The target is a bacterial MarR family transcriptional regulator.

Target sequence: MDDESTHEPTLEDFALAISLLVRRIRADAPPELREFSWTQKAVLTRLEKEGAMTSADLARAERIKPQSMSSAIASLVTMGLIERHAHPTDGRQMLIKLSAKGTKLRRTTREAKHAWLAQAITRLNKQEQALLFKAGALIARMVEDERD

Starting minibinder sequence: PPPPTPAQRRLRRLLRLMKRLIEEEVEENPDPDNRDQGEYLKQQLAEIGKEDAGDPDIFGEDADDEDATEEDIAMAAIRFLIPRLLMALLL

Backbone model:
């Protein structure tokens, strides 16, 4: 048993651990994704999760400037990864959704990133796995308890 | 402009703490993808500063010196670190 100085995990230790995990998972991303900006990646992820959205909804959800969002959307349309469709109730707006090509890219990206994590988890013993999955459930609850 | 409320001051401290954490992570790992993510995240924090903390130039002033409380650090972890982990898993 140590004293309370350097052996107790801090929030800084936790933040570093998350950052290291993020870096490791990103290292396995398909190489073609290296040419996308993070705004473009975020748009693809949001559309996969939530379905069709307007450009204004996307900018609001991602908390970025509308001009930056418009630029990212235009680029993704040019790449064939998303499509614009007429809004069903407001003809002045366009809904943005993943194309078939975008959906396939999202699936293959997720599969590649999750492969390392799944393998890394199998190297832990059963107690460590149980602890990690409980931590995951706790993190999910913390995110779901958002306040506005 | 009116002075910030206590809640706005707390949020400003959290956003500045988060900016420092992002910059430290990028300095430690300066590959281009990590730098781009860092800039994307800082753009989000600046927008939150403008919209929710009443500070349209939150990172432009020398806002520096307030020490983060334990609550500030926990809130930063909940609001900003965890979504980045989720993005990494999904992207």
């Amino acid at each position: 048993m140590d004293d309370e100085s350097t052996h107790e995990p801090t929030l800084e230790d936790f933040a570093l651990a998350i950052s290291l995990l993020v870096r490791r998972i990103r290292a396995d991303a398909p190489p073609e994704l290296r040419e996308f900006s993070w705004t473009q990646k975020a748009v693809l992820t949001r559309l996969e999760k939530e379905g069709a959205m307007t450009s204004a909804d996307l900018a609001r959800a991602e908390r970025i400037k509308p001009q930056s969002m418009s630029s990212a959307i235009a680029s993704l349309v040019t790449m064939g990864l998303i499509e614009r469709h007429a809004h069903p109730t407001d003809g002045r707006q366009m809904l943005i959704k993943l194309s078939a090509k975008g959906t396939k890219l999202r699936r293959t990206t997720r599969e590649a990133k999750h492969a390392w994590l799944a393998q890394a988890i199998t190297r832990l013993n059963k107690q460590e796995q149980a602890l990690l999955f409980k931590a995951g459930a706790l993190i999910a609850r913390m995110v779901e308890d958002e306040r506005d | 402009p009116p002075p910030p409320t206590p809640a706005q001051r707390r949020l400003r401290r959290l956003l500045r703490l988060m900016k420092r954490l992002i910059e430290e992570e990028v300095e430690e790992n300066p590959d281009p993808d990590n730098r781009d993510q860092g800039e994307y995240l800082k753009q989000q924090l600046a927008e939150i500063g403008k919209e929710d903390a009443g500070d349209p130039d939150i990172f432009g002033e020398d806002a520096d010196d307030e020490d983060a409380t334990e609550e500030d650090i926990a809130m930063a972890a909940i609001r900003f670190l965890i979504p980045r982990l989720l993005m990494a898993l999904l992207l």

Every structure here, and every gain or loss in binding, is estimated by computation rather than measured.

## Glu25Gln

Glu25, in the binder's first helix, forms a salt bridge with target Arg23. Changing it to Gln is computed to be unfavorable. Gln25 finds no lasting partner, which suggests that the charge matters here. The starting design remains the parent sequence.

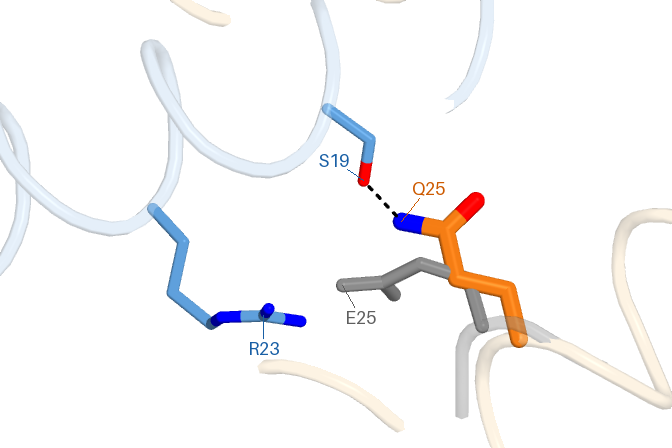
Glu25Gln near target Ser19 and Arg23, with the old side chain gray, the new one orange and target residues blue. The close-ups each come from a single predicted structure, whose polar contacts are dashed; the discussion ignores those that don't recur across predictions.

## Asp33Thr, Ala74Leu and Leu91Pro

Binder Asp33 pairs with target Arg26 and Lys41 and hydrogen-bonds to Trp38. Ala74 grazes target Leu11, while the terminal Leu91 touches Trp38 and Lys41 and hydrogen-bonds through its backbone to Lys113. The variant comes out far behind in the prediction, with no reliable binding arrangement. Losing Asp33's charge could contribute, but the mutations cannot be separated.

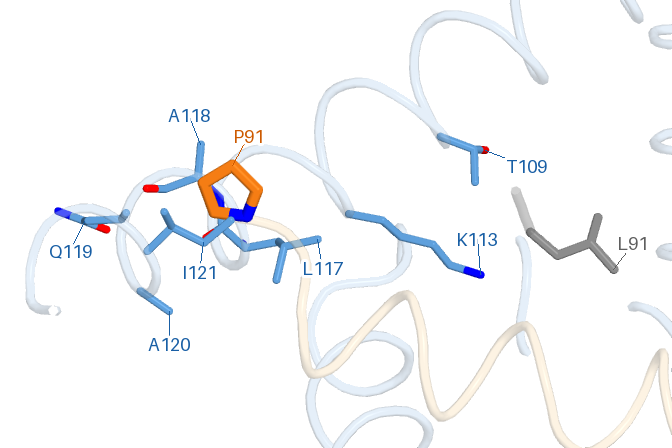
Leu91Pro overlaid on the parent's pose, near target Thr109, Lys113 and Leu117.

## Glu47Met

Glu47, in the binder's second helix, rests against target Arg63 without forming a salt bridge. With Met, the modelled interaction gets stronger. Met47 touches both Arg63 and Lys65, probably because its flexible, nonpolar chain suits their hydrocarbon stems. This variant becomes the parent sequence.

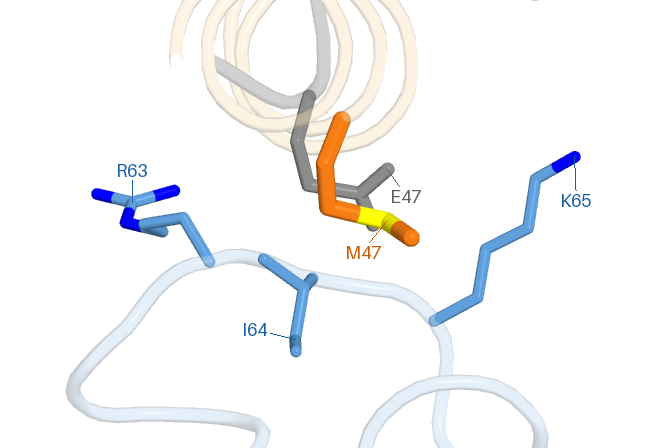
Glu47Met beside target Arg63, Ile64 and Lys65.

## Gln44Phe

Binder Gln44 hydrogen-bonds to the backbone of target Glu62 and touches Arg63. Phe is computed to be strongly unfavorable, leaving the binder's placement uncertain. The ring cannot make that hydrogen bond and may be too bulky.

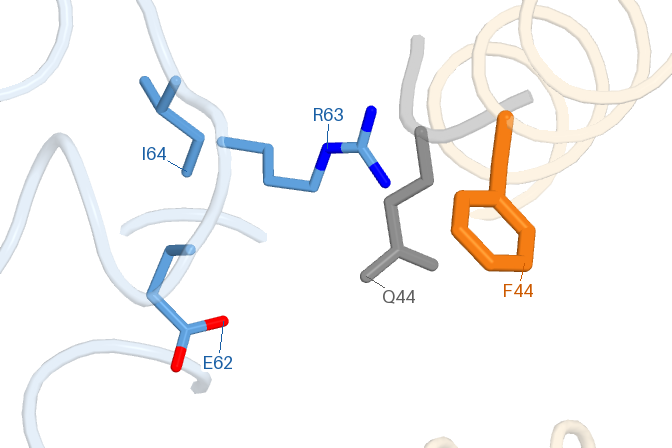
Gln44Phe beside target Glu62, Arg63 and Ile64.

## Glu25Gln and Leu85Ser

This variant combines Glu25Gln, at the salt bridge to target Arg23, with a mutation of third-helix Leu85, which nestles against target Ile18, Leu21 and Val22. The modelled interaction gets weaker. Gln25 again lacks a partner, Ser85 retains only Ile18, and binder Asn34 and Gln37 lose hydrogen bonds to target Arg26. Serine likely covers this nonpolar patch poorly, though Glu25Gln could explain the decline by itself.

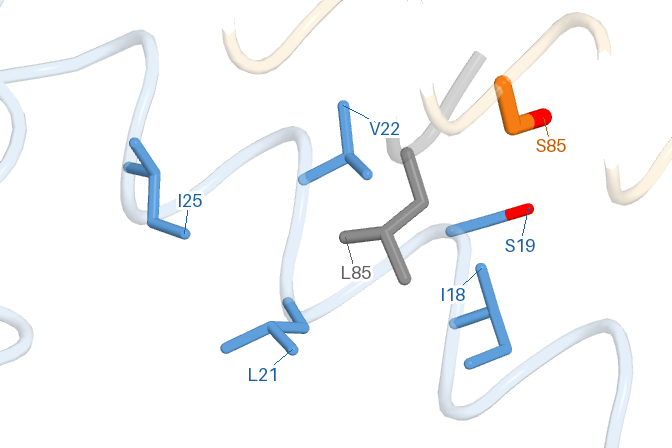
Leu85Ser among target Ile18, Leu21 and Val22.

## Leu85Pro and Leu91Gly

Binder Leu85 covers target Ile18, Leu21 and Val22, and Leu91 now touches Trp38, Lys41 and Thr45. The prediction puts this variant far behind and cannot settle on a complex. Proline may distort the helix, and glycine leaves no side chain to bury. Either could be responsible.

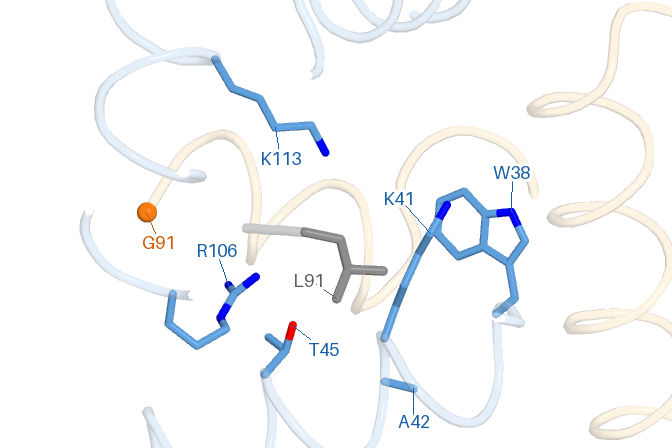
Leu91Gly overlaid on the parent's pose, near target Trp38, Lys41 and Thr45.

## Gln37Glu, Tyr40Phe and Ile78Leu

Binder Gln37 hydrogen-bonds to target Arg26 and touches Trp38. Tyr40 sits among target Trp38, Thr39, Ala42 and Ile64 and hydrogen-bonds to Glu62, while Ile78 meets Leu11. Together, the mutations are computed to be favorable, giving a new parent sequence.

Glu37 forms a salt bridge with target Arg26, which binder Asp33 and Asn34 release. Phe40 keeps the packing without the hydrogen bond, and Leu78 meets target Phe14. The new charge pair may help, but no single mutation can take the credit.

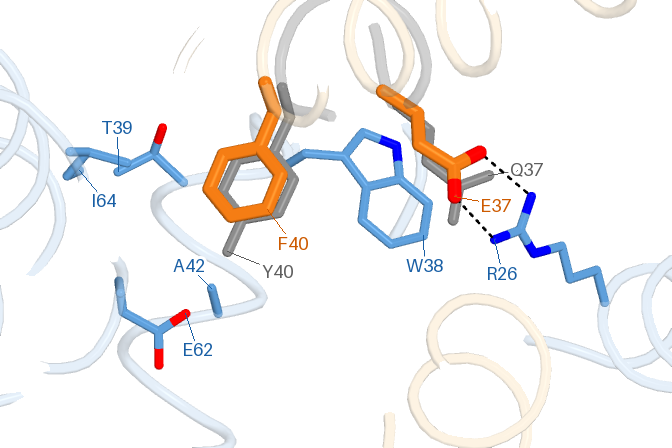
Tyr40Phe and Gln37Glu with target Arg26, Trp38, Glu62 and Ile64.

## Ile48Val, Arg84Ile and Met87Asn

Binder Ile48 touches target Arg63, Arg84 lies near the similarly charged Arg26, and Met87 leans on Trp38. The modelled interaction gets much weaker, and no dependable structure emerges. Lost nonpolar surface at positions 48 and 87 is one possible cause.

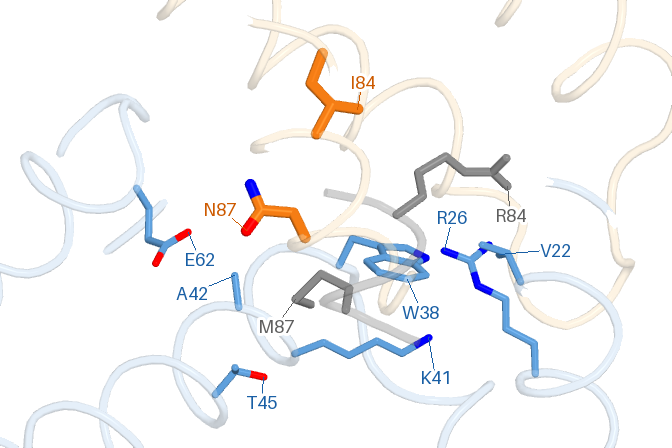
Met87Asn and Arg84Ile overlaid on the parent's pose, near target Arg26, Trp38 and Thr45.

## Glu37Asp, Arg84His and Leu89Ala

Binder Glu37 pairs with target Arg26, Arg84 sits near that same arginine, and Leu89 contacts target Ile25. This combination comes out far behind, with its predicted position unresolved. The shorter Asp and Ala may fail to reach their partners, although His84 could also be responsible.

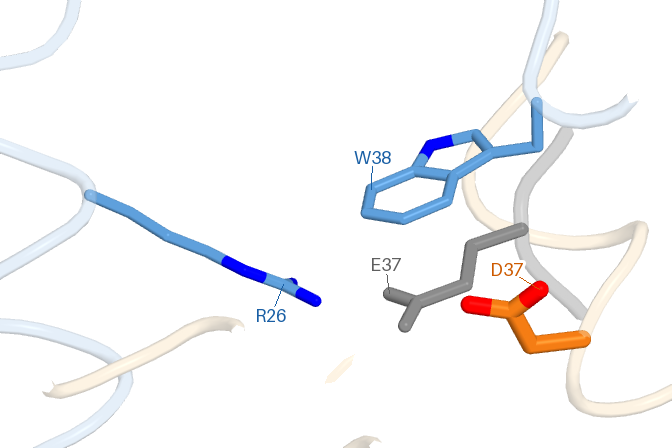
Glu37Asp overlaid on the parent's pose, beside target Arg26 and Trp38.

## Glu51Phe

Binder Glu51 makes a salt bridge with target Arg63. Phe is computed to be highly unfavorable and yields no trustworthy complex. An aromatic ring apparently cannot substitute for this charge pair.

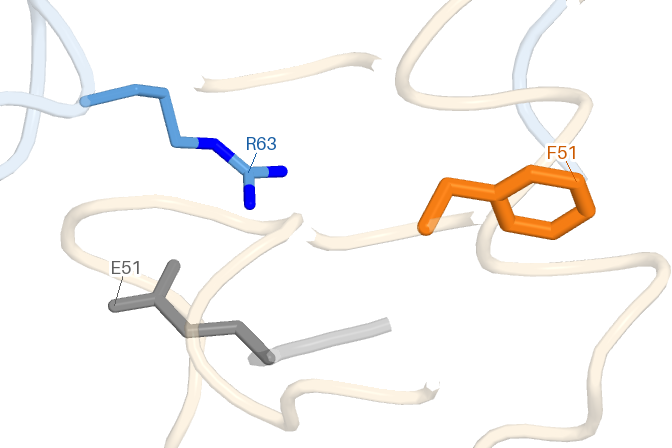
Glu51Phe overlaid on the parent's pose, beside target Arg63.

## Arg79Asn and Leu81Trp

In the binder's third helix, Arg79 forms a salt bridge with target Glu146, and Leu81 contacts Ala15 and Ile18. The variant comes out ahead in the prediction and becomes the parent sequence.

Asn79 only brushes target Glu146, while Trp81 spreads across Ile18, Ser19, Val22 and Arg23. Binder Leu78 adds target Leu11 and Ala15, Asp31 pairs with target Arg34, and Ile82 leaves target Ile139 and Val143. The broad indole ring plausibly outweighs the lost salt bridge, though neither mutation is tested alone.

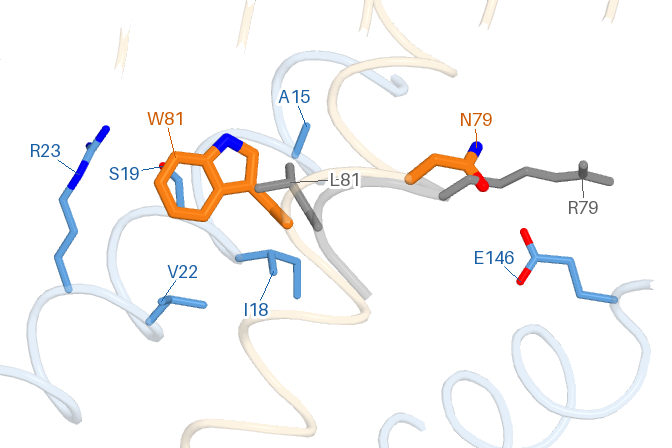
Leu81Trp and Arg79Asn with target Ile18, Val22, Arg23 and Glu146.

## Phe40Tyr

Binder Phe40 lies among target Trp38, Thr39, Ala42 and Ile64. Restoring Tyr makes the modelled interaction much weaker, with no convincing placement. Earlier parents accommodate Tyr, so any cost of its hydroxyl seems to depend on the other mutations. The contacts do not explain so large a drop.

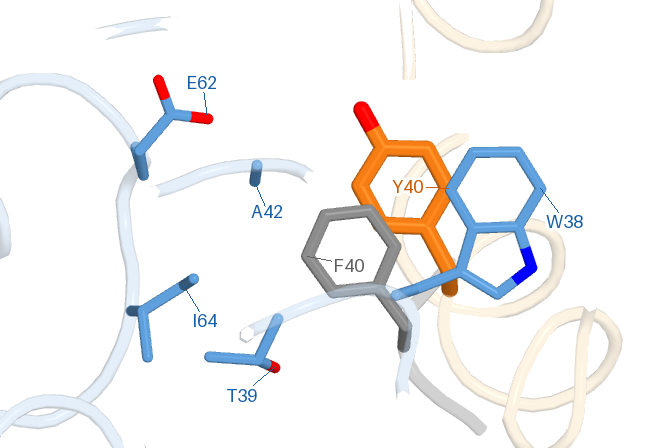
Phe40Tyr among target Trp38, Thr39, Ala42, Glu62 and Ile64.

## Glu37Phe

Binder Glu37 pairs with target Arg26 and touches Trp38. With Phe here, the variant falls behind in the prediction. Phe37 retains the Trp38 contact but loses the salt bridge. Binder Asp33 takes over Arg26, apparently without fully compensating, and Asp31 loses its pairing with target Arg34.

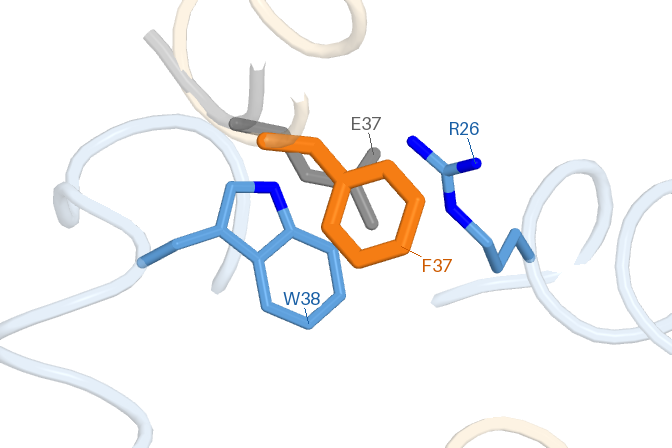
Glu37Phe beside target Arg26 and Trp38.

## Asp36Glu and Gln44Ile

Binder Asp36 touches target Ser37 and hydrogen-bonds to the backbone of Trp38, while Gln44 bonds to the backbone of Glu62. The pair of mutations is computed to be very unfavorable, leaving the complex ill-defined. Ile, like Phe earlier, cannot supply Gln44's hydrogen bond, and the longer Glu36 may also fit poorly.

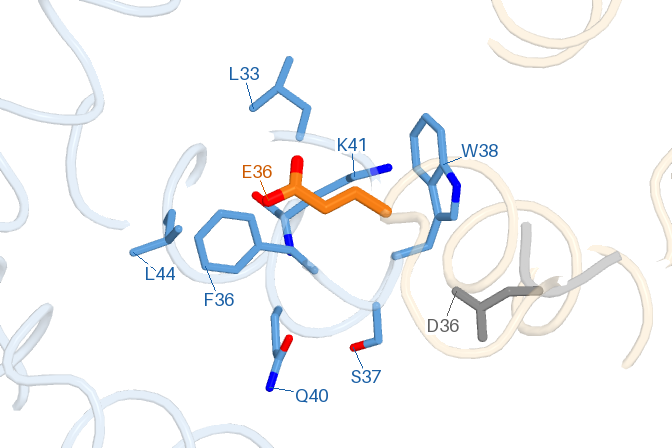
Asp36Glu overlaid on the parent's pose, near target Ser37, Trp38 and Lys41.

## Arg84Glu

Binder Arg84 lies close to target Arg26, one positive charge beside another. With Glu, the modelled interaction gets far weaker and no reliable arrangement is found. The contacts do not explain this, since reversing the charge should relieve repulsion.

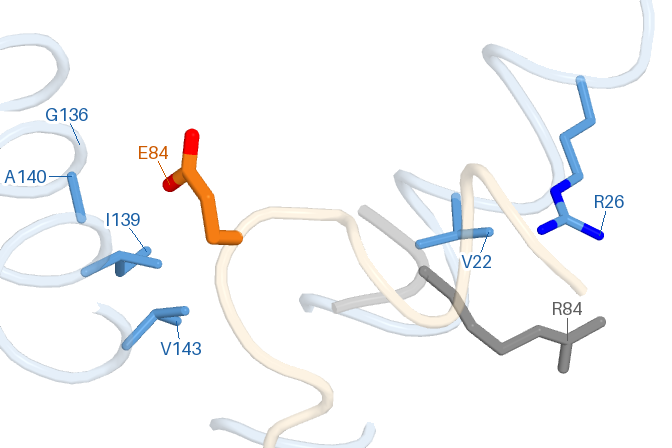
Arg84Glu overlaid on the parent's pose, near target Val22 and Arg26.

## Ala74Ser

Binder Ala74 rests against target Leu11. Ser comes out far behind in the prediction, which no longer places the binder with confidence. A hydroxyl may suit this nonpolar contact poorly, but that hardly accounts for the size of the effect.

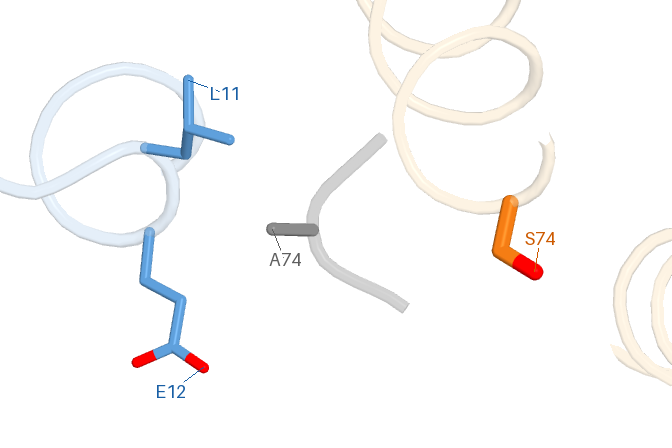
Ala74Ser overlaid on the parent's pose, beside target Leu11 and Glu12.

## What the predictions favor

The best design carries Gln37Glu, Tyr40Phe, Glu47Met, Ile78Leu, Arg79Asn and Leu81Trp. It comes out far ahead of the starting design in the prediction, with a confidently modelled interface.

Final sequence: PPPPTPAQRRLRRLLRLMKRLIEEEVEENPDPDNRDEGEFLKQQLAMIGKEDAGDPDIFGEDADDEDATEEDIAMAALNFWIPRLLMALLL

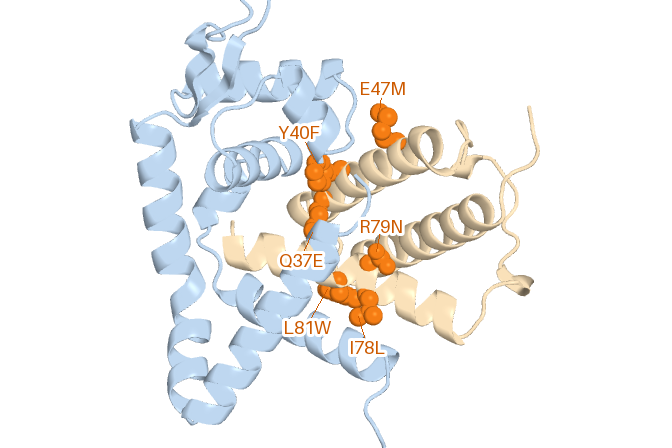
The final complex, with the target pale blue, the binder pale orange and side chains that differ from the start as orange spheres.

The predictions favor acidic binder residues facing the target's arginines: Glu25 for Arg23, Glu37 for Arg26 and Glu51 for Arg63. Around target Trp38, they favor Phe40 for packing, with Asp33 and Asp36 supplying hydrogen bonds. Along target residues 62 to 65, they favor a hydrogen-bonding Gln44 and a nonpolar Met47.

The binder's third helix offers nonpolar side chains to the target surface from Leu11 to Ile25: a small Ala74, a broad Trp81 and leucines at 78, 85 and 89. Met87 and Leu91 reach target Trp38. Apart from Ala74, support for these residues comes from contacts and combined mutations.

The predictions argue against neutralizing those acids, putting nonpolar residues at 44, restoring Tyr40 in the final design, or introducing serine or proline along the third helix's nonpolar face. They also favor keeping Arg84 despite its positive neighbor, since every variant that replaces it falls far behind.